# Shaping a minibinder interface against FliW

The target is flagellar assembly factor FliW from a Deltaproteobacteria bacterium.

Target sequence: MGEAARQAVAETVAVRSQRFGDYEVPAERILRFPEGLVGFPEARHFVLLDSSHPGSPFRYLLCLDLPELGFVVCDAAHVCPGYVADVPRPAEVPAEDLAVLALVTVPADPRQMTANLMAPLLVDCRSGRGRQVVLDTGRHPIRYPLLAPPATPA

Starting binder sequence: HDFFAEVASQIESMSADEKKDTVTIKFKDGVVFEMNVADVERAGNSGGKYFRKGLELAKSAGLKERFAWAIATIIALLSDAMLILSR

Predicted starting complex, target first:
């Protein structure tokens, strides 16, 4: 019993990305999006990887079903103070277990990079289940600047 | 490739305004970024190599610790963005 259990301790999944590199990821770290992402209903299994440098706010969300599909994400609380309070929390997920991620677009001039606050990814950190929610209120921009000057007082 | 060096080479000056609690980076192409230190601090930072190099640069420019920390965070963010673009 003990010897066989130790030999079967961990399963890993290989993730190969031309853009982001190759990784071995524990199978329990796979995130599941049963409804996929907007425009990608078949993209249902993902891994969330730290960037190549410790301390980076960016993480990579790589699809296992469509290996060419990957996104740059950040923590929405990092991006916009008060934003997470506007996001409808699923009733069954305690606030401390909910991660709210924003998809990041990095253009040719990275000083103009943006986060999509209109369609966040909501991840239950305990179950690994996620969904993309579209906030159809008109108050949350698709292109929120990550590097914006402070508001000028009137 | 040294993405920190690439970002750093584009910076003309860096400064802080203690009364406004802001930091400013002026780039050689004329772009100016002014950011609230509190907004930058919410990002957090765990001391990656780009952050550490940025911190050394900001301190050498005479910035006090808290403002140097904020500048270093911004430089690390830009360096990471350049790495993302390179892939």
């Amino acid at each position: 019993m003990g010897e066989a259990a130790r030999q079967a301790v961990a399963e890993t999944v290989a993730v190969r990305s031309q853009r982001f590199g190759d990784y071995e990821v524990p199978a329990e770290r796979i995130l599941r999006f049963p409804e996929g992402l907007v425009g990608f209903p078949e993209a249902r299994h993902f891994v969330l990887l730290d960037s190549s440098h410790p301390g980076s706010p960016f993480r990579y969300l790589l699809c296992l079903d469509l290996p060419e599909l990957g996104f740059v994400v950040c923590d929405a609380a990092h991006v916009c103070p008060g934003y997470v309070a506007d996001v409808p929390r699923p009733a069954e997920v305690p606030a401390e277990d909910l991660a709210v991620l924003a998809l990041v677009t990095v253009p040719a001039d990275p000083r103009q990079m943006t986060a999509n606050l209109m369609a966040p990814l909501l991840v239950d950190c305990r179950s690994g289940r996620g969904r993309q929610v579209v906030l159809d209120t008109g108050r949350h921009p698709i292109r929120y600047p990550l590097l914006a000057p402070p508001a000028t007082p009137a | 490739h040294d993405f920190f060096a690439e970002v750093a080479s584009q910076i003309e000056s860096m400064s802080a305004d203690e009364k406004k609690d802001t930091v400013t980076i002026k780039f050689k192409d004329g772009v100016v970024f002014e950011m609230n230190v509190a907004d930058v601090e919410r990002a957090g930072n765990s001391g990656g190599k780009y952050f550490r190099k940025g911190l050394e640069l900001a301190k050498s420019a005479g910035l006090k610790e808290r403002f140097a920390w904020a500048i270093a965070t911004i430089i690390a963010l830009l360096s990471d963005a350049m790495l993302i673009l390179s892939r």

All structures and binding outcomes here are computer predictions, not measurements.

## Helix 4 and the loop after helix 2

Problem: A quick check on L77D: is the prediction a gain, a loss or a wash?

Solution: A large loss, so the starting design remains the baseline. L77, in binder helix 4, rests against target P57, F58, M113 and L147. With aspartate, the binder cannot be placed reliably, probably because a charge is costly to bury among nonpolar side chains.

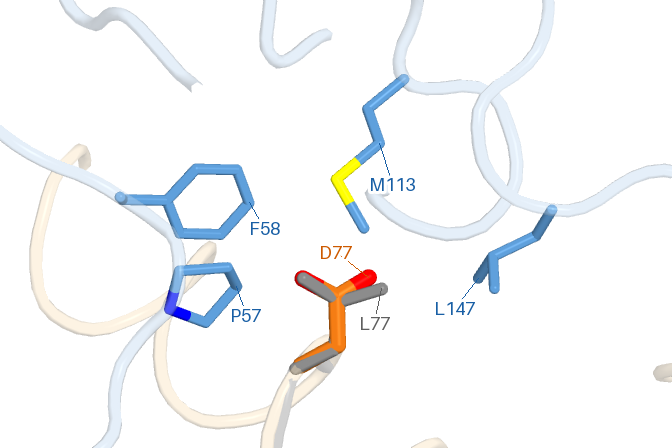
L77D laid onto the baseline pose near target P57, F58, M113 and L147, with the old side chain gray, the new one orange and target residues blue. The close-ups each come from a single predicted structure, whose polar contacts are dashed; the text counts only contacts that most of the models share.

Problem: How would you characterise the predicted effect of S46Y+I84Y on binding?

Solution: Neutral, and the baseline stays. In the binder loop, Y46 reaches target S56 and P57. In helix 4, Y84 keeps target V72 but trades F58 and Y60 for R19, F20 and V106. The gains and losses may cancel.

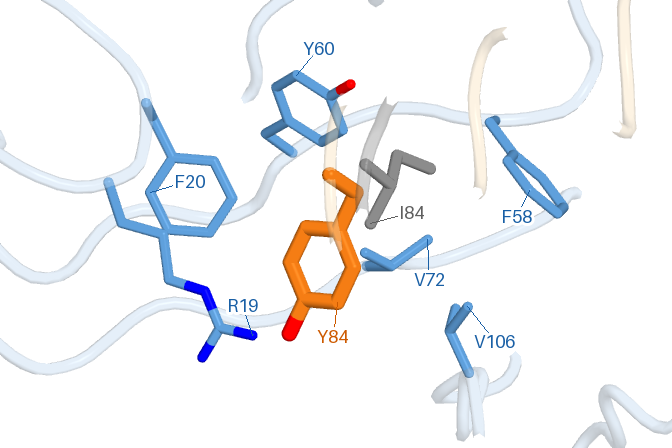
I84Y with target R19, F20, F58, Y60, V72 and V106.

Problem: What does S46R do to the computed strength of the complex?

Solution: It strengthens it, and this mutant becomes the baseline. The contacts do not explain why. Serine only grazes target P54 and G55, arginine only grazes G55, and binder L77 loses touch with target M113 and L147.

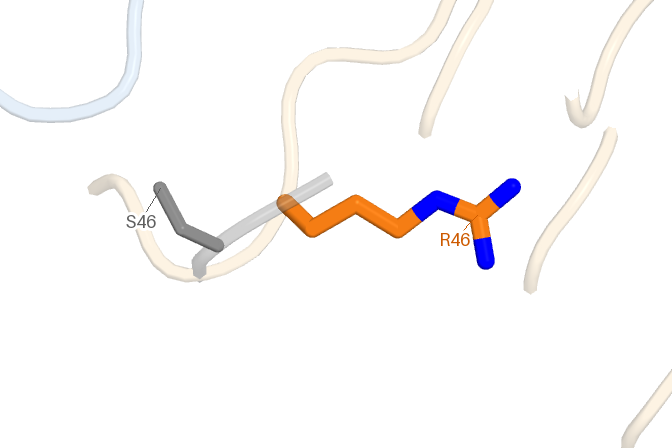
S46R, with the old binder laid onto the new pose and no target residue near enough to draw.

## The binder's tail and the patch around target R111

Problem: Is R87W predicted to enhance affinity, reduce it or leave it alone?

Solution: To reduce it, so arginine stays. The binder's terminal R87 lies against target R19 and Y60 and hydrogen-bonds to Y60 and the F20 backbone. Tryptophan touches F20 and Y60 without those bonds, and a backbone bond between binder A43 and target H78 also disappears. Aromatic contact apparently fails to repay these losses.

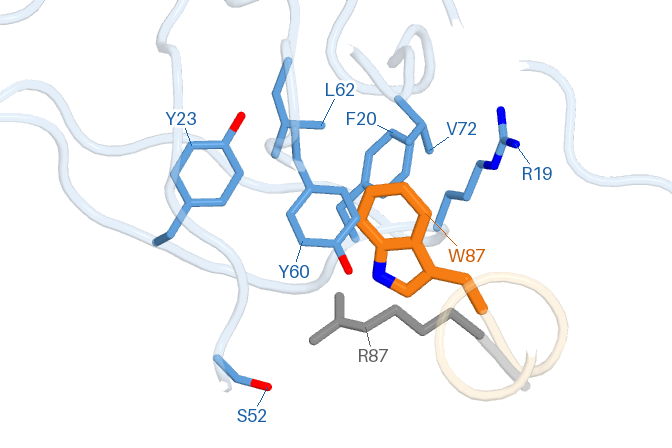
R87W among target residues including R19, F20 and Y60.

Problem: Gain, loss or wash: what should we expect from D29Q+L78Y?

Solution: A large predicted loss, and neither change is kept. In the baseline, binder loop residue D29 forms a salt bridge with target R111, while L78 in helix 4 meets target R111 and L147. The mutant has no trustworthy bound arrangement. Removing the charge, crowding the leucine's site or both could be responsible.

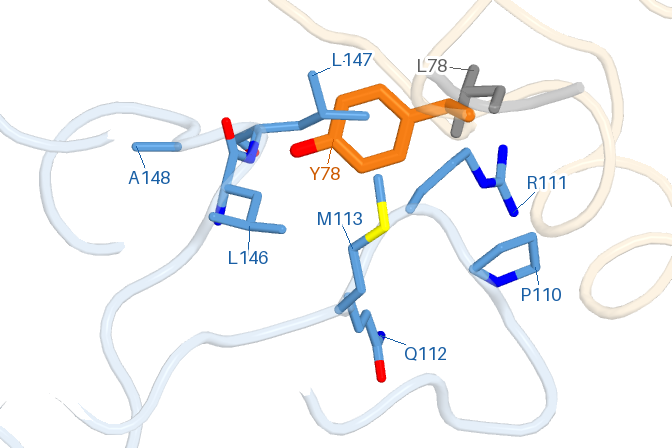
L78Y laid onto the baseline pose, near target residues including P110, R111, M113 and L147.

## Helix 2, strand 3 and the polar edge of helix 4

Problem: Is A43Y favourable, unfavourable or neutral for modelled binding?

Solution: Favourable, and it joins the baseline. In binder helix 2, A43 offers only a backbone hydrogen bond to target H78. Tyrosine spreads across target P57, H78, V79 and L146 and bonds to the L146 backbone. Its ring plausibly covers a largely nonpolar surface beyond alanine's reach.

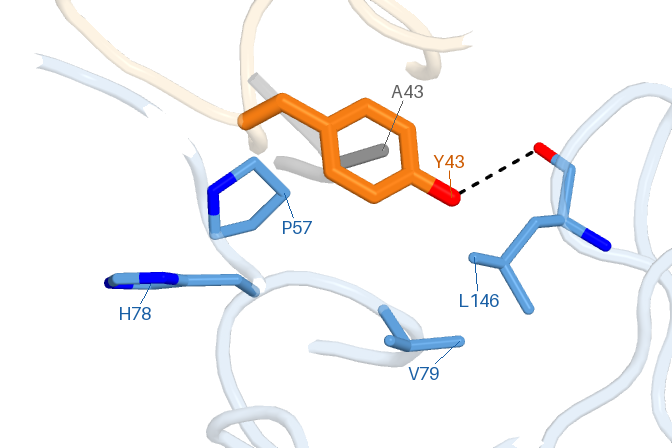
A43Y with target P57, H78, V79 and L146.

Problem: How does the predicted strength of the complex respond to N36A+D80E?

Solution: It rises, and both changes carry forward. Binder position 36, in strand 3, makes no lasting target contact either way. In helix 4, D80 hydrogen-bonds to target H53 and S56, whereas E80 bonds to S51, S56 and Y60 while lying against H53 and F58. Binder N45 also gains a backbone bond to target G55. Glutamate's longer reach is a plausible cause, though it is not tested alone.

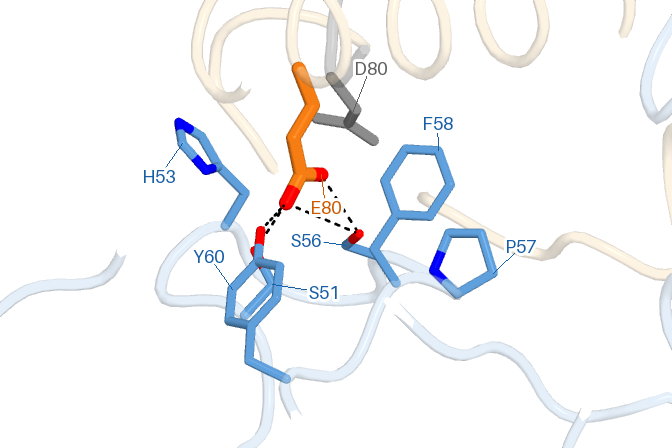
D80E with target S51, H53, S56, P57, F58 and Y60.

Problem: Would you class F33I+L83E as enhancing, reducing or neutral for predicted affinity?

Solution: Enhancing, and the pair enters the baseline. In binder strand 3, I33 keeps phenylalanine's contacts with target R111 and L147 but gives up A148, while neighbouring binder E34 gains target P150. In helix 4, L83 hardly reaches target H53, but E83 lies against it and forms a hydrogen bond. A polar partner may suit that histidine, although the two changes cannot be separated.

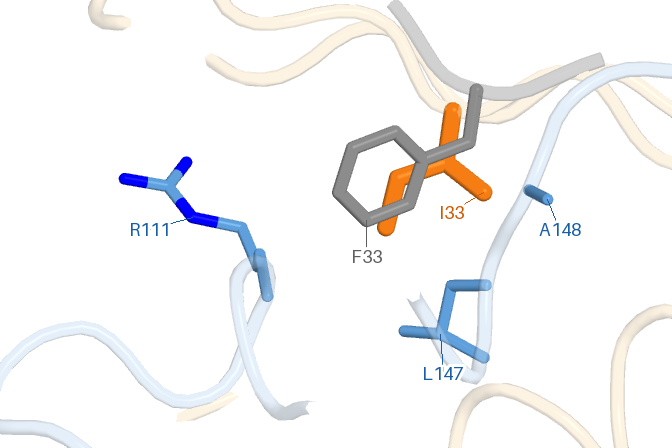
F33I with target R111, L147 and A148.

## The middle of helix 4 and the interface rim

Problem: A quick call on F27W+A81F: computed gain, loss or wash?

Solution: A loss, so the baseline holds. Either ring at binder position 27, in strand 2, touches target R111. In helix 4, A81 sits against target P110 and M113, while F81 leaves P110 and adds F58, V72 and V106. Meanwhile, binder E80 loses target F58 and binder Y43 loses target L146. The added bulk may displace other contacts.

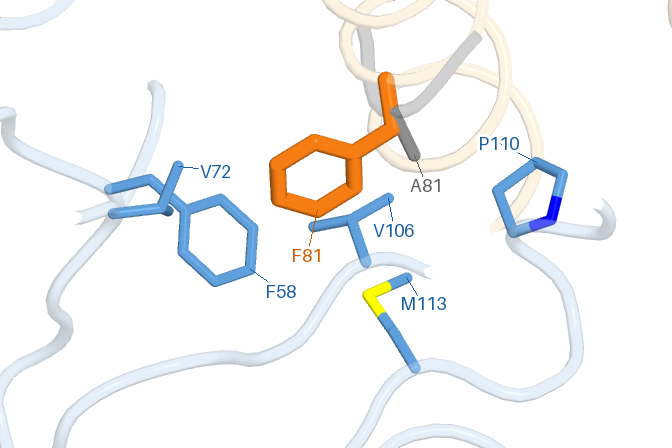
A81F with target F58, V72, V106, P110 and M113.

Problem: How would you describe the effect of Y43L+R46V on predicted binding?

Solution: Essentially neutral, and neither change is adopted. In binder helix 2, L43 retains only target V79 from tyrosine's patch, while loop position 46 still just skims the target. The contacts do not explain why giving up the tyrosine costs so little in this pairing.

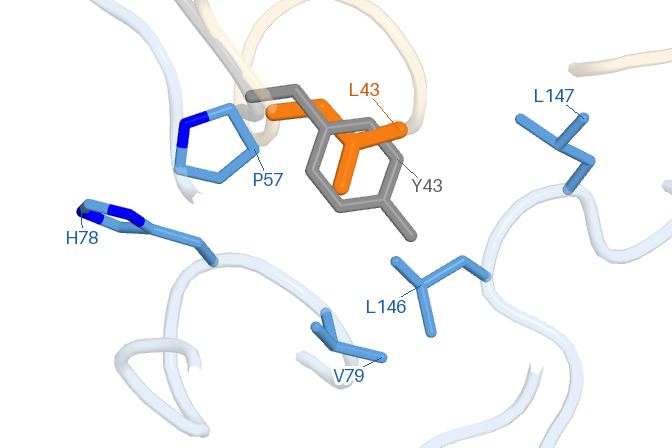
Y43L with target P57, H78, V79, L146 and L147.

Problem: What does Y50I+R87W do to the modelled strength of the complex?

Solution: Nothing notable, so the baseline is unchanged. In binder helix 3, I50 nearly loses tyrosine's contact with target H53. At the tail, W87 keeps target R19 and adds F20 and Y60. In this baseline R87 has no hydrogen bonds to the target to lose, which may be why tryptophan is tolerated now, although Y50I clouds the comparison.

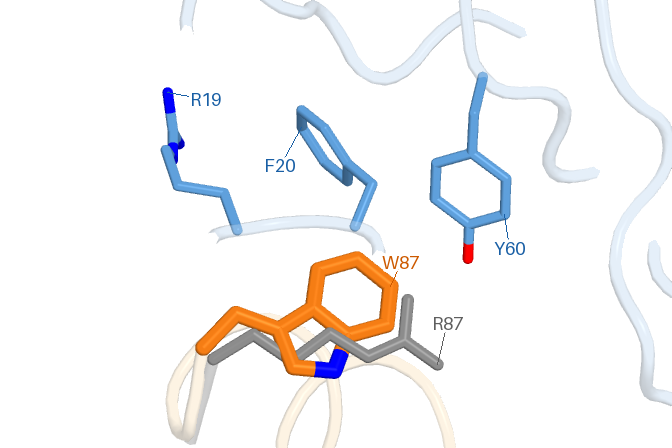
R87W with target R19, F20 and Y60.

Problem: Where does N45T+A81F fall in predicted affinity: higher, lower or level?

Solution: Far lower, and the mutant is set aside. Binder loop residue N45 lies along target G55, S56 and P57, with a backbone bond to G55, whereas threonine merely brushes them. F81 again reaches target F58 and V72, which lose contact with binder E80 and I84 respectively. A loosened loop may compound crowding at helix 4.

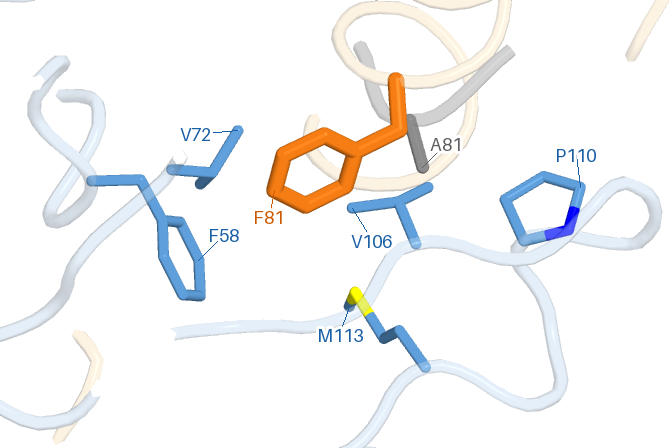
A81F beside target F58, V72, V106, P110 and M113.

Problem: Does A36R+R87K come out as a predicted gain, loss or wash?

Solution: A wash, leaving the baseline in place. Binder position 36 scarcely meets target P150 with either side chain. Lysine at the tail gives up arginine's contact with target R19, suggesting that this contact contributes little here.

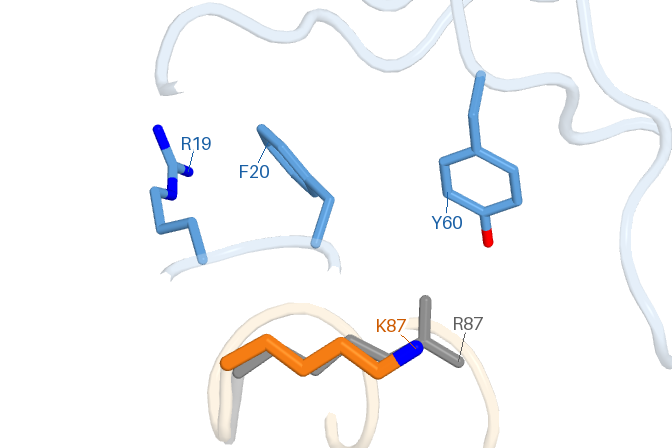
R87K with target R19, F20 and Y60.

## Along the contact face of helix 4

Problem: Characterise L77F: is binding expected to improve, suffer or stay put?

Solution: To suffer, so leucine stays. Binder L77 now rests on target P57 and F58. Phenylalanine keeps P57 and reaches M113 and L147, but loses F58. Taken with L77D, this suggests that the site selects for shape as well as nonpolar character.

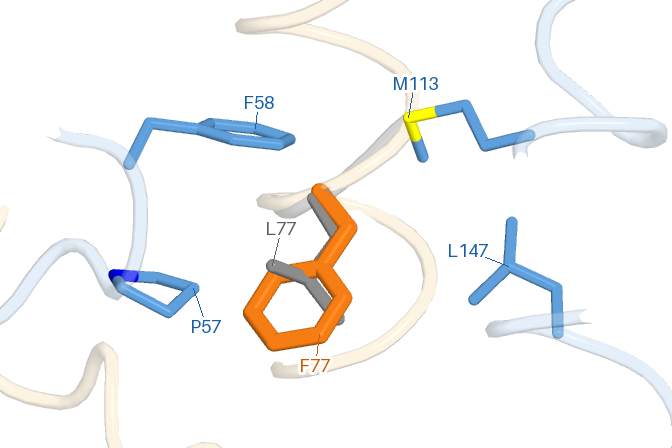
L77F with target P57, F58, M113 and L147.

Problem: What happens to the computed strength of the complex with V31Q+A81V?

Solution: It falls, and the baseline stands. In binder strand 3, Q31 keeps valine's contact with target R111 and adds hydrogen bonds to D109 and Q112. Binder V81 adds target F58 and V106 to alanine's contacts. These additions do not explain the loss, but burying a polar amide can be costly, and branched valine suits a helix less well than alanine.

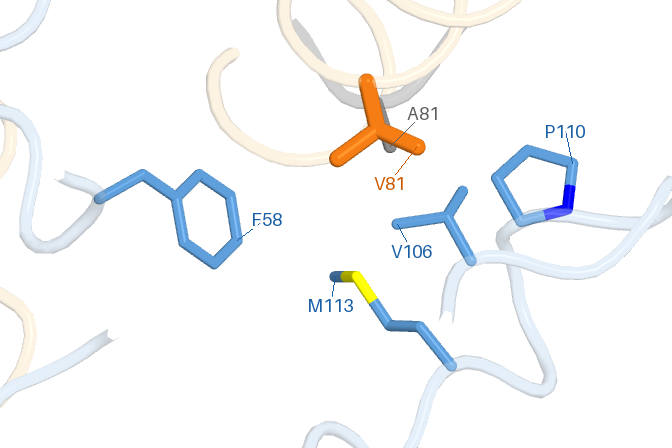
A81V with target F58, V106, P110 and M113.

Problem: Classify E83N+L85M: is predicted affinity enhanced, reduced or unaltered?

Solution: Reduced, so neither change is kept. In helix 4, the shorter N83 loses glutamate's contact and hydrogen bond with target H53. M85 meets the same target residues as leucine: V106, P107, A108 and P110. The missing bond is the visible difference, but methionine's flexibility could also matter.

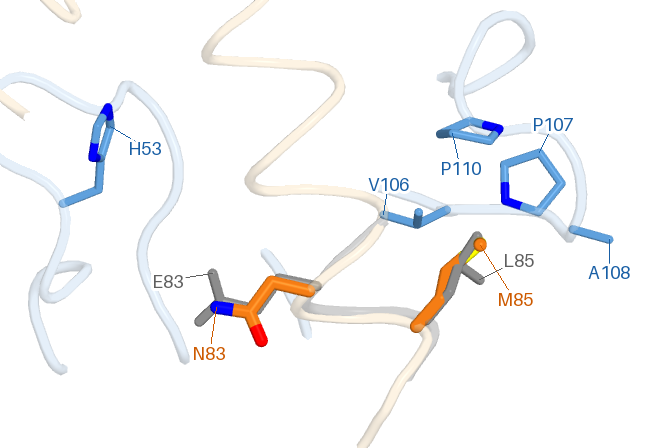
E83N+L85M with target H53, V106, P107, A108 and P110.

## What FliW wants from a binder

The best design overall carries F33I+N36A+A43Y+S46R+D80E+L83E, and its predicted binding is far better than that of the start, with a confidently modelled interface.

Final binder sequence: HDFFAEVASQIESMSADEKKDTVTIKFKDGVVIEMAVADVERYGNRGGKYFRKGLELAKSAGLKERFAWAIATIIALLSEAMEILSR

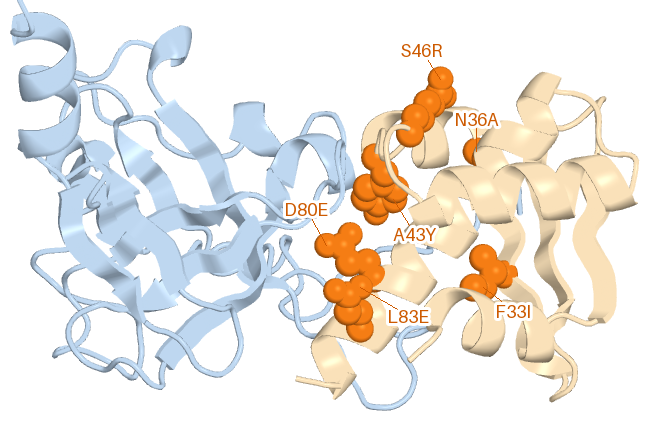
The whole final complex, with the target pale blue, the binder pale orange and side chains that differ from the start as orange spheres.

The predictions favour a closely fitted nonpolar face on binder helix 4: leucine at 77, 78 and 85, isoleucine at 84 and a small alanine at 81. Beside it, they favour glutamates at 80 and 83, which between them hydrogen-bond to target S51, H53, S56 and Y60.

Around that helix, the favoured binder keeps D29 paired with target R111, nonpolar strand residues against target R111 and L147, and N45 along the target's G55 loop. Binder Y43 and R46 each help when introduced, yet replacing them together is tolerated. Binder position 36 looks permissive, while the value of R87 seems to depend on its hydrogen bonds.

The predictions argue against aspartate or phenylalanine at binder position 77, and against the pairs D29Q+L78Y and E83N+L85M. Every mutant that enlarges A81 also fares worse, though always alongside another change. On this target, modelled binding seems to depend more on fit than on how many residues a side chain touches.